Target: cysteine dioxygenase, from Acinetobacter.

Target sequence: MMKTKAQDLLHSYATQLDQFFAVHQDANTALSDWLASHFSNTQMIELLEAILKDTSSLKQICQRSYQHGNGFLKVVLLDRGYKLRLHIWFAGQSCEENIHDHRWSFSSLILAGSLKSEIWKDHAEGQVFQEYEYHAATAERSAFKTEMGCQPLQLDHVQLNTVGDHYVMPKGKLHRIINPGHQLVATMMCSAPTEQGTTRLIPIHAGIDPNIQPPKANKDQLAGALLQFLQHLKAQEFDYAA

Starting binder: MKRYIAFFTYPMNDDDNQDAYIFDTDMTVEELLEELKKRVGKNAKGLELQINLYIDGEFKNEYYYEFKNGEFIRIE

Predicted starting complex, target first:
């Protein structure tokens, strides 16, 4: 069976990431460096062109991909326990997350625009919030949240990351992403395999109006969105070359 | 007086536990569900909703729903 260019690229990424996670439990700086070396503006153009020409790859990616409630299109390129994901906020789509952590670490690279991350910590003199413990679904039970009482938390620092910046988020690190929606913002991120256990969730949003519908993207909608992003990257590459 | 916290879970594709919203309101839970229904897309099949109710800061009740055929149907 002859592989398409998209299949060859995705296979090469999977081979390298399989090797990485065979010896590393968590995402780290070497993984973030790897993202930066494999997903430059030019390399992203090549990848997106290859995917858009390959109906089979596009269909498989579409089945794992959806519009996320935090305003981004989540495009899961690989899911092999670890995940390689492309996140795209188009202009007009904003994000103001609750404070939370994950049962997995990740490395991330900014492909377009800029992204603000607030890093929070437990601190006795911090602001008091109501905390919940998230319990993921199992075969026997749906996901649920249990109240954990009030917890004092303090903003530790803010990271502003722009095109080409890359970073690591450790598992258990309290954070929230803020994107006001003024421009297209995109990231490539690789998350380590999910560990057992629960996560922390600190709701802070007043009831305002996200579309909470996570439908699977149909293939034509995904293709249209990826083409729009591809055109953005081509414009971005031209400006850098001028 | 009344505070609802609404937690949304999409069990098939949702590995994100951060979808939660606070409503300080005099609405009944039934009225809140009608508002949330307007904000959920028509094709939100399998969406699950947990609502916690607080009155004067004290936890009073919790409700569990599944979204089916355009309606939130109570499951607990």
């Amino acid at each position: 069976m002859m592989k398409t260019k998209a299949q060859d690229l995705l296979h090469s990424y999977a081979t390298q990431l399989d090797q990485f996670f065979a010896v590393h439990q968590d995402a780290n700086t070497a993984l973030s460096d790897w993202l930066a070396s494999h997903f430059s503006n030019t390399q992203m153009i090549e990848l997106l062109e290859a995917i858009l020409k390959d109906t089979s790859s596009l269909k498989q990616i579409c089945q794992r991909s959806y519009q996320h409630g935090n305003g981004f299109l989540k495009v899961v390129l690989l899911d092999r326990g670890y995940k390689l994901r492309l996140h795209i906020w188009f202009a007009g789509q904003s994000c103001e997350e609750n404070i939370h952590d994950h049962r997995w670490s990740f490395s991330s690279l900014i492909l377009a625009g800029s992204l603000k991350s607030e890093i929070w910590k437990d601190h006795a003199e911090g602001q008091v919030f109501q905390e919940y413990e998230y319990h993921a679904a199992t075969a026997e039970r749906s996901a649920f949240k249990t109240e954990m009482g009030c917890q004092p938390l303090q903003l530790d620092h803010v990271q502003l990351n722009t095109v080409g910046d890359h970073y690591v988020m450790p598992k258990g690190k309290l954070h929230r992403i803020i994107n006001p929606g003024h421009q297209l913002v995109a990231t490539m991120m690789c998350s380590a395999p999910t560990e057992q256990g629960t996560t922390r969730l600190i709701p802070i949003h007043a009831g305002i109006d996200p579309n909470i519908q996570p439908p699977k993207a149909n293939k034509d909608q995904l293709a249209g969105a990826l083409l729009q992003f591809l055109q953005h990257l081509k414009a971005q590459e031209f400006d850098y070359a001028a | 007086m009344k505070r609802y916290i609404a937690f949304f879970t999409y069990p098939m594709n949702d590995d994100d536990n951060q979808d939660a919203y606070i409503f300080d309101t005099d609405m009944t839970v039934e009225e809140l569900l009608e508002e949330l229904k307007k904000r959920v897309g028509k094709n939100a099949k399998g969406l699950e909703l947990q609502i916690n109710l607080y009155i004067d800061g004290e936890f009073k009740n919790e409700y569990y729903y599944e979204f089916k055929n355009g309606e939130f149907i109570r499951i607990e």

Every structure here is modelled, and every statement about binding comes from a computed score of the interface, not from an experiment.

## Candidate 1: Y10L

Y10L ranks about level with the starting design, so it is not carried forward. In the start, the binder's Tyr10, in a loop, packs against the target's Pro214. Leu10 loses that and only grazes the target's Gln213. Elsewhere, the binder's Arg39 gains a salt bridge to the target's Asp209, while its Gln18 loses a hydrogen bond to Glu97. These small gains and losses may roughly cancel.

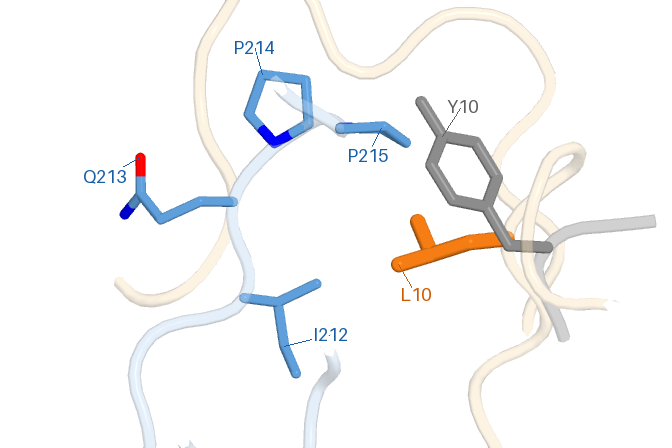
Close-up of Y10L, with the old side chain in gray, the new one in orange and the target's Ile212, Gln213, Pro214 and Pro215 in blue. Dashes in these pictures mark polar contacts in a single prediction; the description keeps to bonds found in a majority of the models.

## Candidate 2: F7W/L47M/Y54K

F7W/L47M/Y54K ranks worse than the starting design, which stays the best design so far. On strand 1, the binder's Phe7 packs against the target's Tyr132, Lys145 and Leu201; Trp7 keeps the first two but loses Leu201. On strand 3, Met47 gives up a faint touch on Ile212. Lys54 swaps Tyr54's hydrogen bonds to Tyr132 and Glu147 for one to Gln130 and a salt bridge with Glu147. The larger Trp7 may fit less well, but the mutations come together and the cause cannot be assigned.

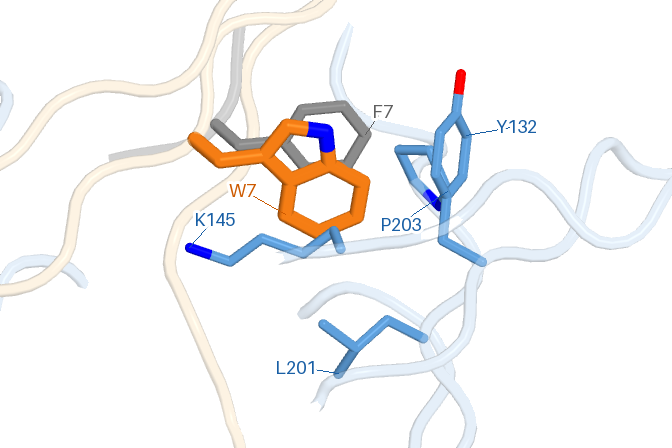
Close-up of F7W with the target's Tyr132, Lys145, Leu201 and Pro203.

## Candidate 3: F7Y/N13G/Q18R

With F7Y/N13G/Q18R, computed binding stays about where it was, and the starting design is kept. The binder is modelled in a different pose, so contacts cannot be compared one for one. In the start, the binder's loop residue Gln18 hydrogen-bonds to the target's Glu97 and His100, and its backbone bonds to Asn98. Arg18 instead forms a salt bridge with the target's Asp79, but also sits near Lys83, a like charge. Tyr7 and Gly13 make only slight contacts. Nothing here shows what each mutation does alone.

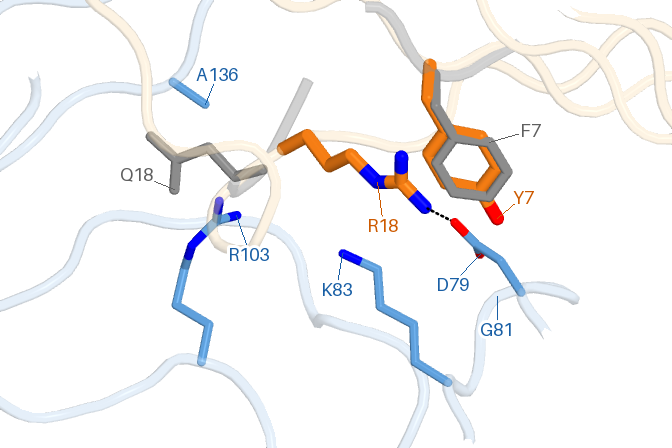
Close-up of Q18R and F7Y, the old binder laid onto the new pose, with the target's Asp79, Gly81, Lys83, Arg103 and Ala136.

## Candidate 4: Q50M

Q50M is a poorer predicted binder than the starting design and is dropped. On strand 3, the binder's Gln50 packs against the target's Lys145 and hydrogen-bonds to its backbone. Met50 keeps the packing but loses the bond, and the binder's Thr9 loses its own hydrogen bond to Lys145. Methionine is of similar size but nonpolar, so the likely cost is polar pairing rather than bulk.

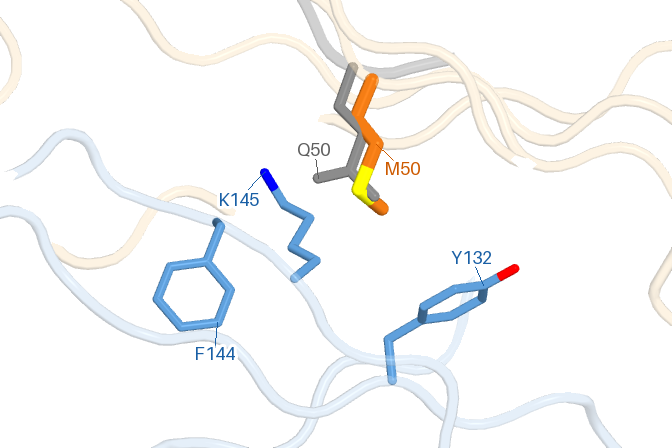
Close-up of Q50M with the target's Tyr132, Phe144 and Lys145.

## Candidate 5: Q18L

Q18L ranks better than the starting design and becomes the best design so far; Leu18 is carried forward. The side-chain hydrogen bonds of Gln18 to the target's Glu97 and His100 disappear. Leu18 keeps the backbone hydrogen bond to Asn98 and packs against His100, Tyr134, Thr199 and Leu201. Nearby, the binder's Asp16 now reaches Trp104 and Thr199, and Asn17 gains a backbone hydrogen bond to Tyr134. A nonpolar side chain probably suits this largely hydrophobic patch better than an amide does.

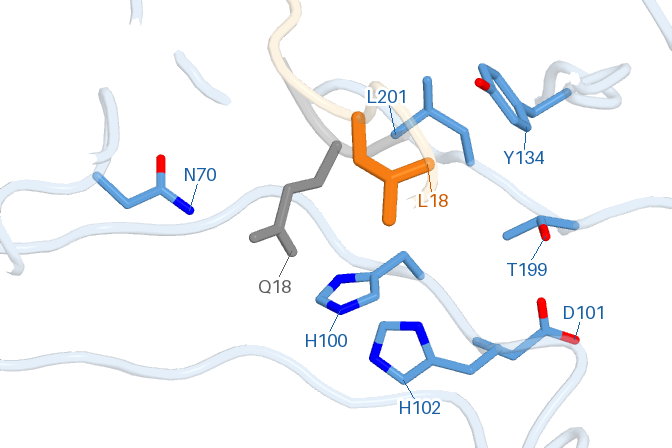
Close-up of Q18L with the target's Asn70, His100, Asp101, His102, Tyr134, Thr199 and Leu201.

## Candidate 6: A20I

The modelled interface deteriorates sharply with A20I, and Ala20 stays. On strand 2, the binder's Ala20 packs against the target's Pro203, and its backbone hydrogen-bonds to Asn98. Ile20 holds Pro203 and adds Leu201, but loses the backbone bond. The binder's Phe7 also loses packing on Leu201 and Pro203, and Asp16 loses its salt bridge with Arg103. The bulkier side chain probably crowds its neighbors.

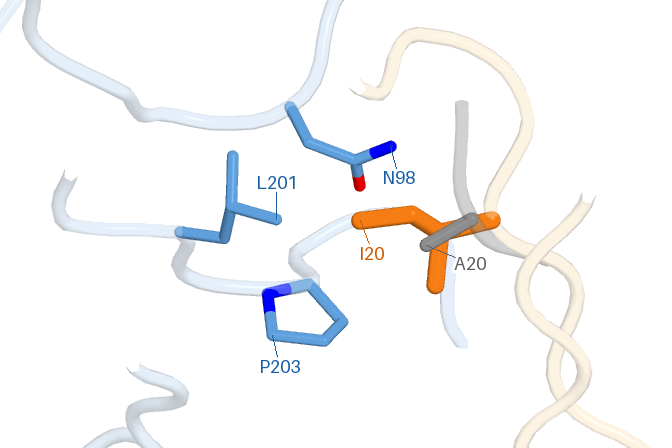
Close-up of A20I with the target's Asn98, Leu201 and Pro203.

## Candidate 7: D16S/D19G/Y21I

D16S/D19G/Y21I ranks worse than the best design so far, and none of its mutations is kept. In the loop, the binder's Asp16 forms a salt bridge with the target's Arg103, hydrogen-bonds to Thr199 and packs against Trp104 and Tyr134. Ser16 keeps only Tyr134. On strand 2, Tyr21 packs against His205, Asp209 and Ile212, whereas Ile21 makes only light contact. Gly19 changes little at the surface. Losing the negative charge facing Arg103 may well matter, though the trio does not isolate it.

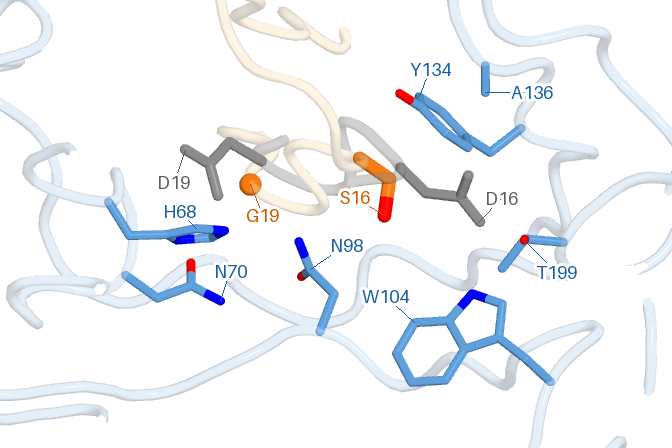
Close-up of D16S and D19G with the target's His68, Asn70, Asn98, Trp104, Tyr134, Ala136 and Thr199.

## Candidate 8: M12R

For M12R, computed binding goes down, and Met12 is retained. This loop residue of the binder packs against the target's Tyr66 and Lys216; Arg12 keeps only Tyr66. Another positive charge near Lys216 is probably unwelcome. The binder's Leu18 also loses its packing on Thr199.

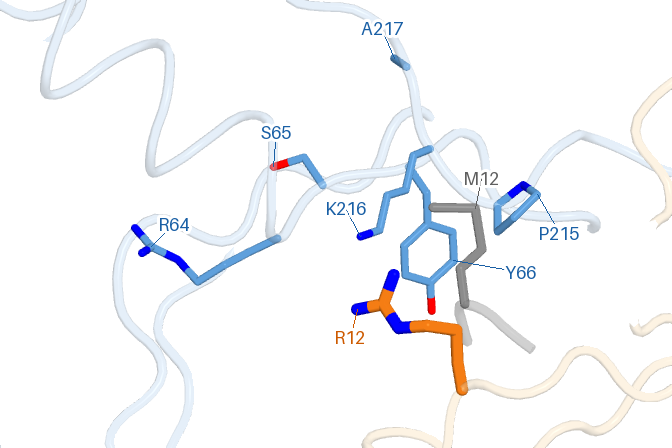
Close-up of M12R with the target's Arg64, Ser65, Tyr66, Pro215, Lys216 and Ala217.

## Candidate 9: N13D/I22T/F23H

N13D/I22T/F23H is a far poorer predicted binder, and the best design so far is unchanged. The binder's Asp13 keeps Asn13's hydrogen bond and packing on the target's Tyr66. On strand 2, Ile22 packs against Pro203 and Ile204, with its backbone bonded to His205 and Gly207. Thr22 loses the packing and the His205 bond. His23 newly meets Ile208. The smaller, more polar Thr22 is a plausible culprit, but no variant tests it alone.

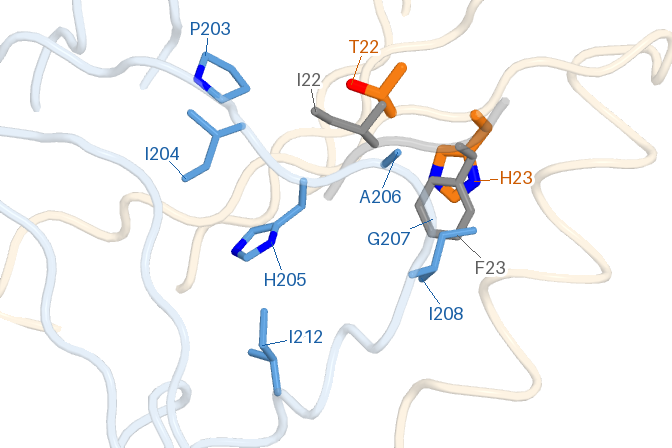
Close-up of I22T and F23H with the target's Pro203, Ile204, His205, Ala206, Gly207, Ile208 and Ile212.

## Candidate 10: Q50G

Q50G ranks far worse, so Gln50 remains. Gly50 has no side chain to pack against the target's Lys145 or to hydrogen-bond to its backbone. The binder's Thr9 loses its bond to Lys145 as well, and Asn13 loses the one to Tyr66. New hydrogen bonds from the binder's Asn52 to Lys145 and Tyr54 to Glu147 apparently do not compensate.

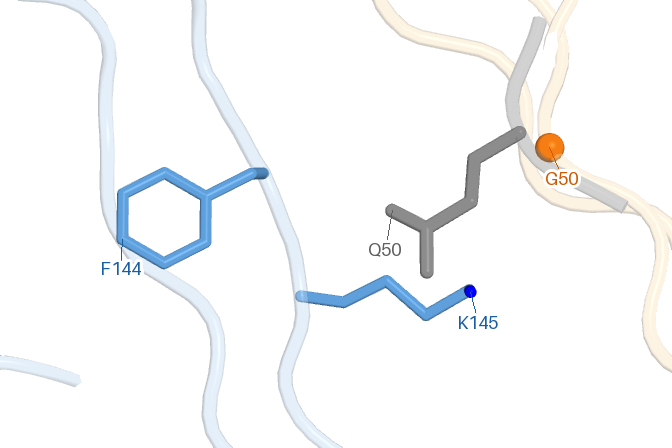
Close-up of Q50G with the target's Phe144 and Lys145.

## Candidate 11: D14E/L18M/F23I

D14E/L18M/F23I leaves the predicted ranking about the same, and the best design so far stands. In the loop, the binder's Glu14 forms a salt bridge with the target's Lys83 where Asp14 pairs with Lys74. Met18 keeps Leu18's backbone bond to Asn98 and its packing on His100, but not on Tyr134, Thr199 or Leu201. Ile23 gains Ile208. Met18 is still nonpolar, which may limit the cost, though its partners could be masking a loss.

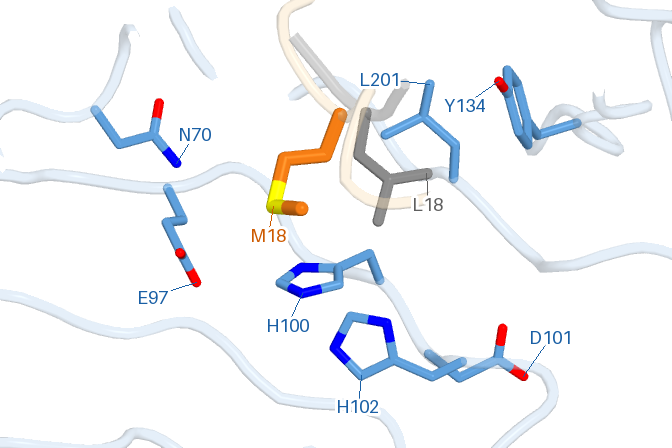
Close-up of L18M with the target's Asn70, Glu97, His100, Asp101, His102, Tyr134 and Leu201.

## Candidate 12: T9L

T9L ranks worse than the best design so far and is not adopted. On strand 1, the binder's Thr9 hydrogen-bonds to the target's Lys145; Leu9 can only pack against it. The binder's Phe8 and Tyr21 gain packing on Pro210, but Tyr10 loses Pro214 and Asp16 loses Trp104. The missing polar contact is a likely part of the cost.

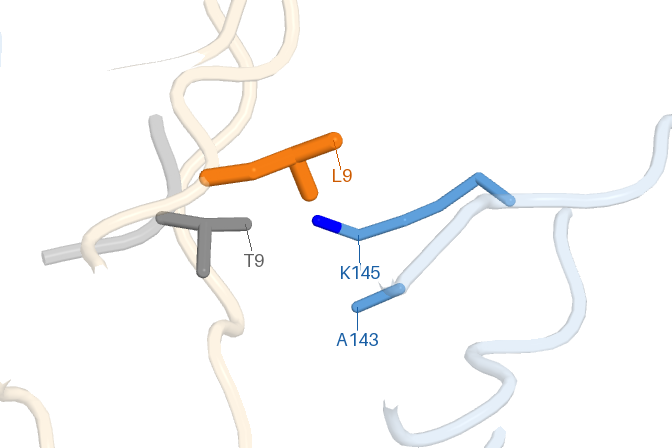
Close-up of T9L with the target's Ala143 and Lys145.

## Candidate 13: L18P

With L18P, the modelled interface deteriorates, and Leu18 is kept. Pro18 still packs against the target's Tyr134 and Leu201 and adds Lys145, but loses His100, Thr199 and the backbone hydrogen bond to Asn98. The binder's Asp16 also loses Trp104 and Thr199. Proline's rigid ring probably suits this stretch of loop poorly.

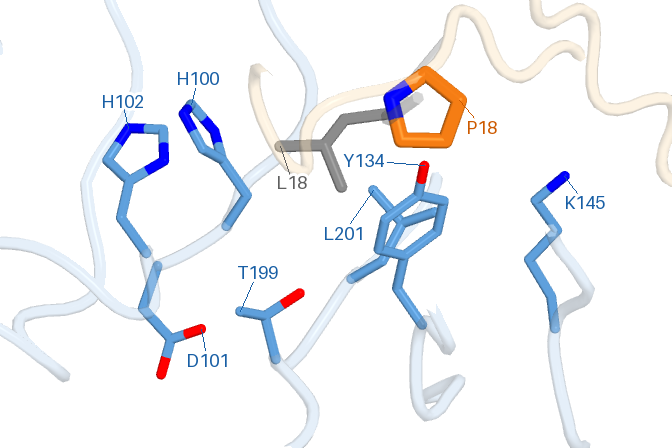
Close-up of L18P with the target's His100, Asp101, His102, Tyr134, Lys145, Thr199 and Leu201.

## Candidate 14: L18R

L18R ranks far worse than the best design so far, which again stays as it is. The binder is modelled in a different pose, with Arg18 in a salt bridge to the target's Asp79 and close to the like charge of Lys83. All of Leu18's earlier contacts are gone. A charged side chain is probably a poor match for the patch that leucine fills.

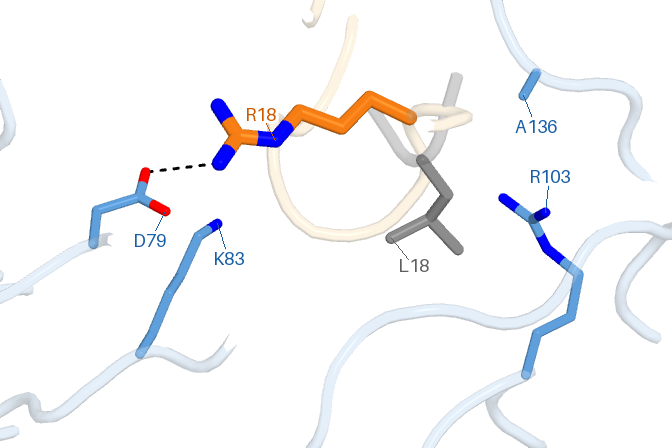
Close-up of L18R, the old binder laid onto the new pose, with the target's Asp79, Lys83, Arg103 and Ala136.

## Candidate 15: F8Y/D15N/Y21F

F8Y/D15N/Y21F is a much poorer predicted binder, and none of it is carried forward. Tyr8 still packs against the target's Ile212. In the loop, the binder's Asp15 holds salt bridges with the target's Lys74 and Arg85, and the uncharged Asn15 has neither. Phe21 keeps His205 and moves onto Ile208 and Pro210. Loss of charge pairing is a reasonable suspect, but the mutations are not separated.

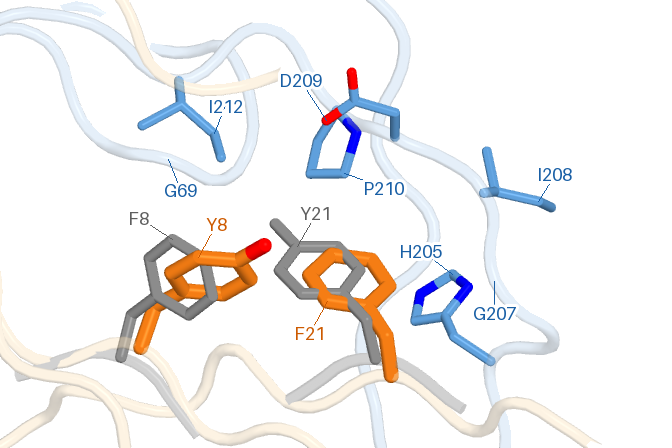
Close-up of Y21F and F8Y with the target's Gly69, His205, Gly207, Ile208, Asp209, Pro210 and Ile212.

## Candidate 16: Y10I/D16F/N17V

Computed binding goes down steeply for Y10I/D16F/N17V, leaving the best design so far in place. Ile10 loses Tyr10's packing on the target's Pro214. Phe16 keeps Tyr134 but drops Asp16's links to Arg103, Trp104 and Thr199. Val17 lacks Asn17's hydrogen bonds to Tyr134. Swapping polar loop residues for nonpolar ones probably hurts here, though the share of each is unknown.

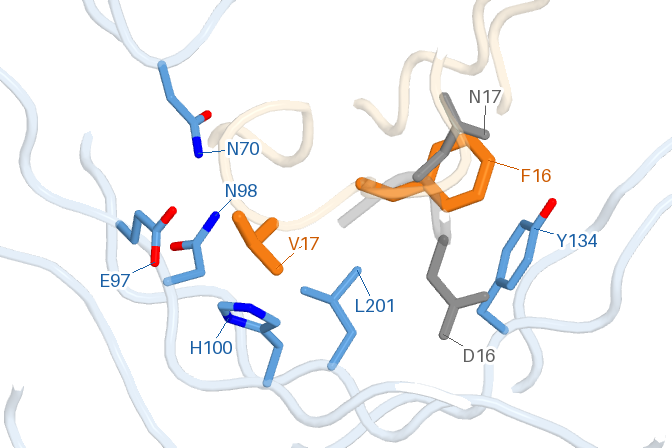
Close-up of D16F and N17V, the old binder laid onto the new pose, with the target's Asn70, Glu97, Asn98, His100, Tyr134 and Leu201.

## Candidate 17: L18I/Y21L/E48D

L18I/Y21L/E48D ranks worse, and the best design so far keeps its leucine, tyrosine and glutamate. Ile18 packs against the target's Tyr134, Lys145 and Leu201, but loses His100, Thr199 and the backbone bond to Asn98. Leu21 retains only Ile212 of Tyr21's contacts. Asp48 preserves Glu48's hydrogen bond to Ser142. Isoleucine's different shape may fit the patch less well, but Y21L could contribute too.

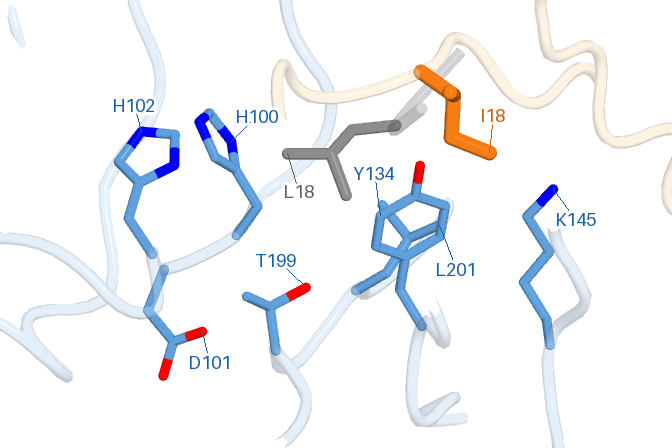
Close-up of L18I with the target's His100, Asp101, His102, Tyr134, Lys145, Thr199 and Leu201.

## Candidate 18: Y10F/N52D/Y64H

Y10F/N52D/Y64H ranks better than the best design so far and replaces it, with all its mutations carried forward. The binder's Phe10 keeps Tyr10's packing on the target's Pro214 and adds Pro215. On strand 3, Asp52 hydrogen-bonds to and packs against Tyr132, which Asn52 only brushes. His64, on strand 4, gives up a light touch on Phe144 and Lys145. An aromatic ring against prolines is a sensible match, but the gain belongs to the set.

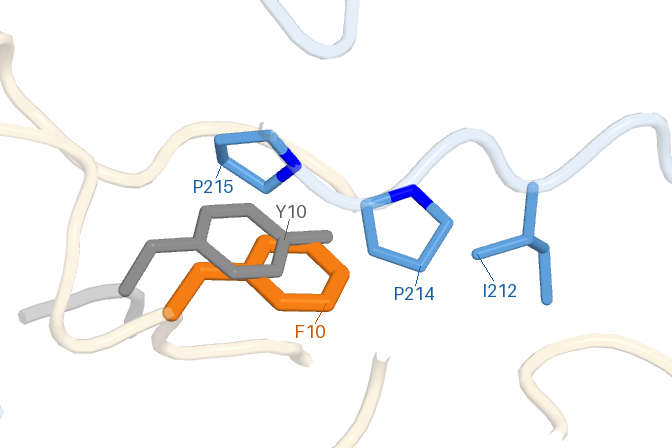
Close-up of Y10F with the target's Ile212, Pro214 and Pro215.

## The overall best

Candidate 18 is the overall best, and a far better predicted binder than the start. It combines Q18L with Y10F/N52D/Y64H.

Final binder: MKRYIAFFTFPMNDDDNLDAYIFDTDMTVEELLEELKKRVGKNAKGLELQIDLYIDGEFKNEYHYEFKNGEFIRIE

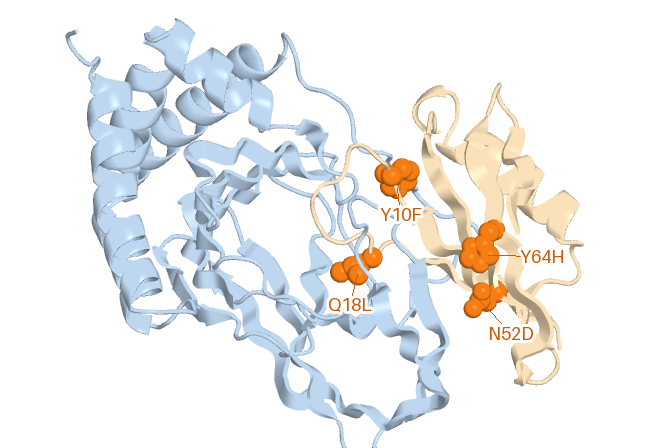
The whole final complex, with the target in pale blue, the binder in pale orange and the side chains that differ from the start as orange spheres.

## What this target wants from a binder

The predictions favor a nonpolar side chain at binder position 18, against the target's His100, Tyr134, Thr199 and Leu201. Leucine is the best supported; methionine holds level only in company, while proline and arginine alone rank lower. Position 20 wants to stay small, beside Pro203.

Around Lys145, polar side chains are favored: Thr9 and Gln50, whose tested replacements all rank worse. Met12 suits Tyr66 and Lys216 better than arginine does.

The acidic loop residues Asp14, Asp15 and Asp16 face the target's Lys74, Lys83, Arg85 and Arg103. Keeping negative charge there looks prudent, as does keeping Asn17 beside Tyr134, but these positions were changed only in combinations. The same doubt covers Ile22 against Pro203 and Ile204, Tyr21 near His205 and Ile212, and Asp52 by Tyr132. At position 10, phenylalanine against Pro214 and Pro215 appears in the best design, though its own share is unproven.

What to avoid, on these predictions, is bulk at position 20, positive charge at positions 12 and 18, and the loss of polar contacts around Lys145.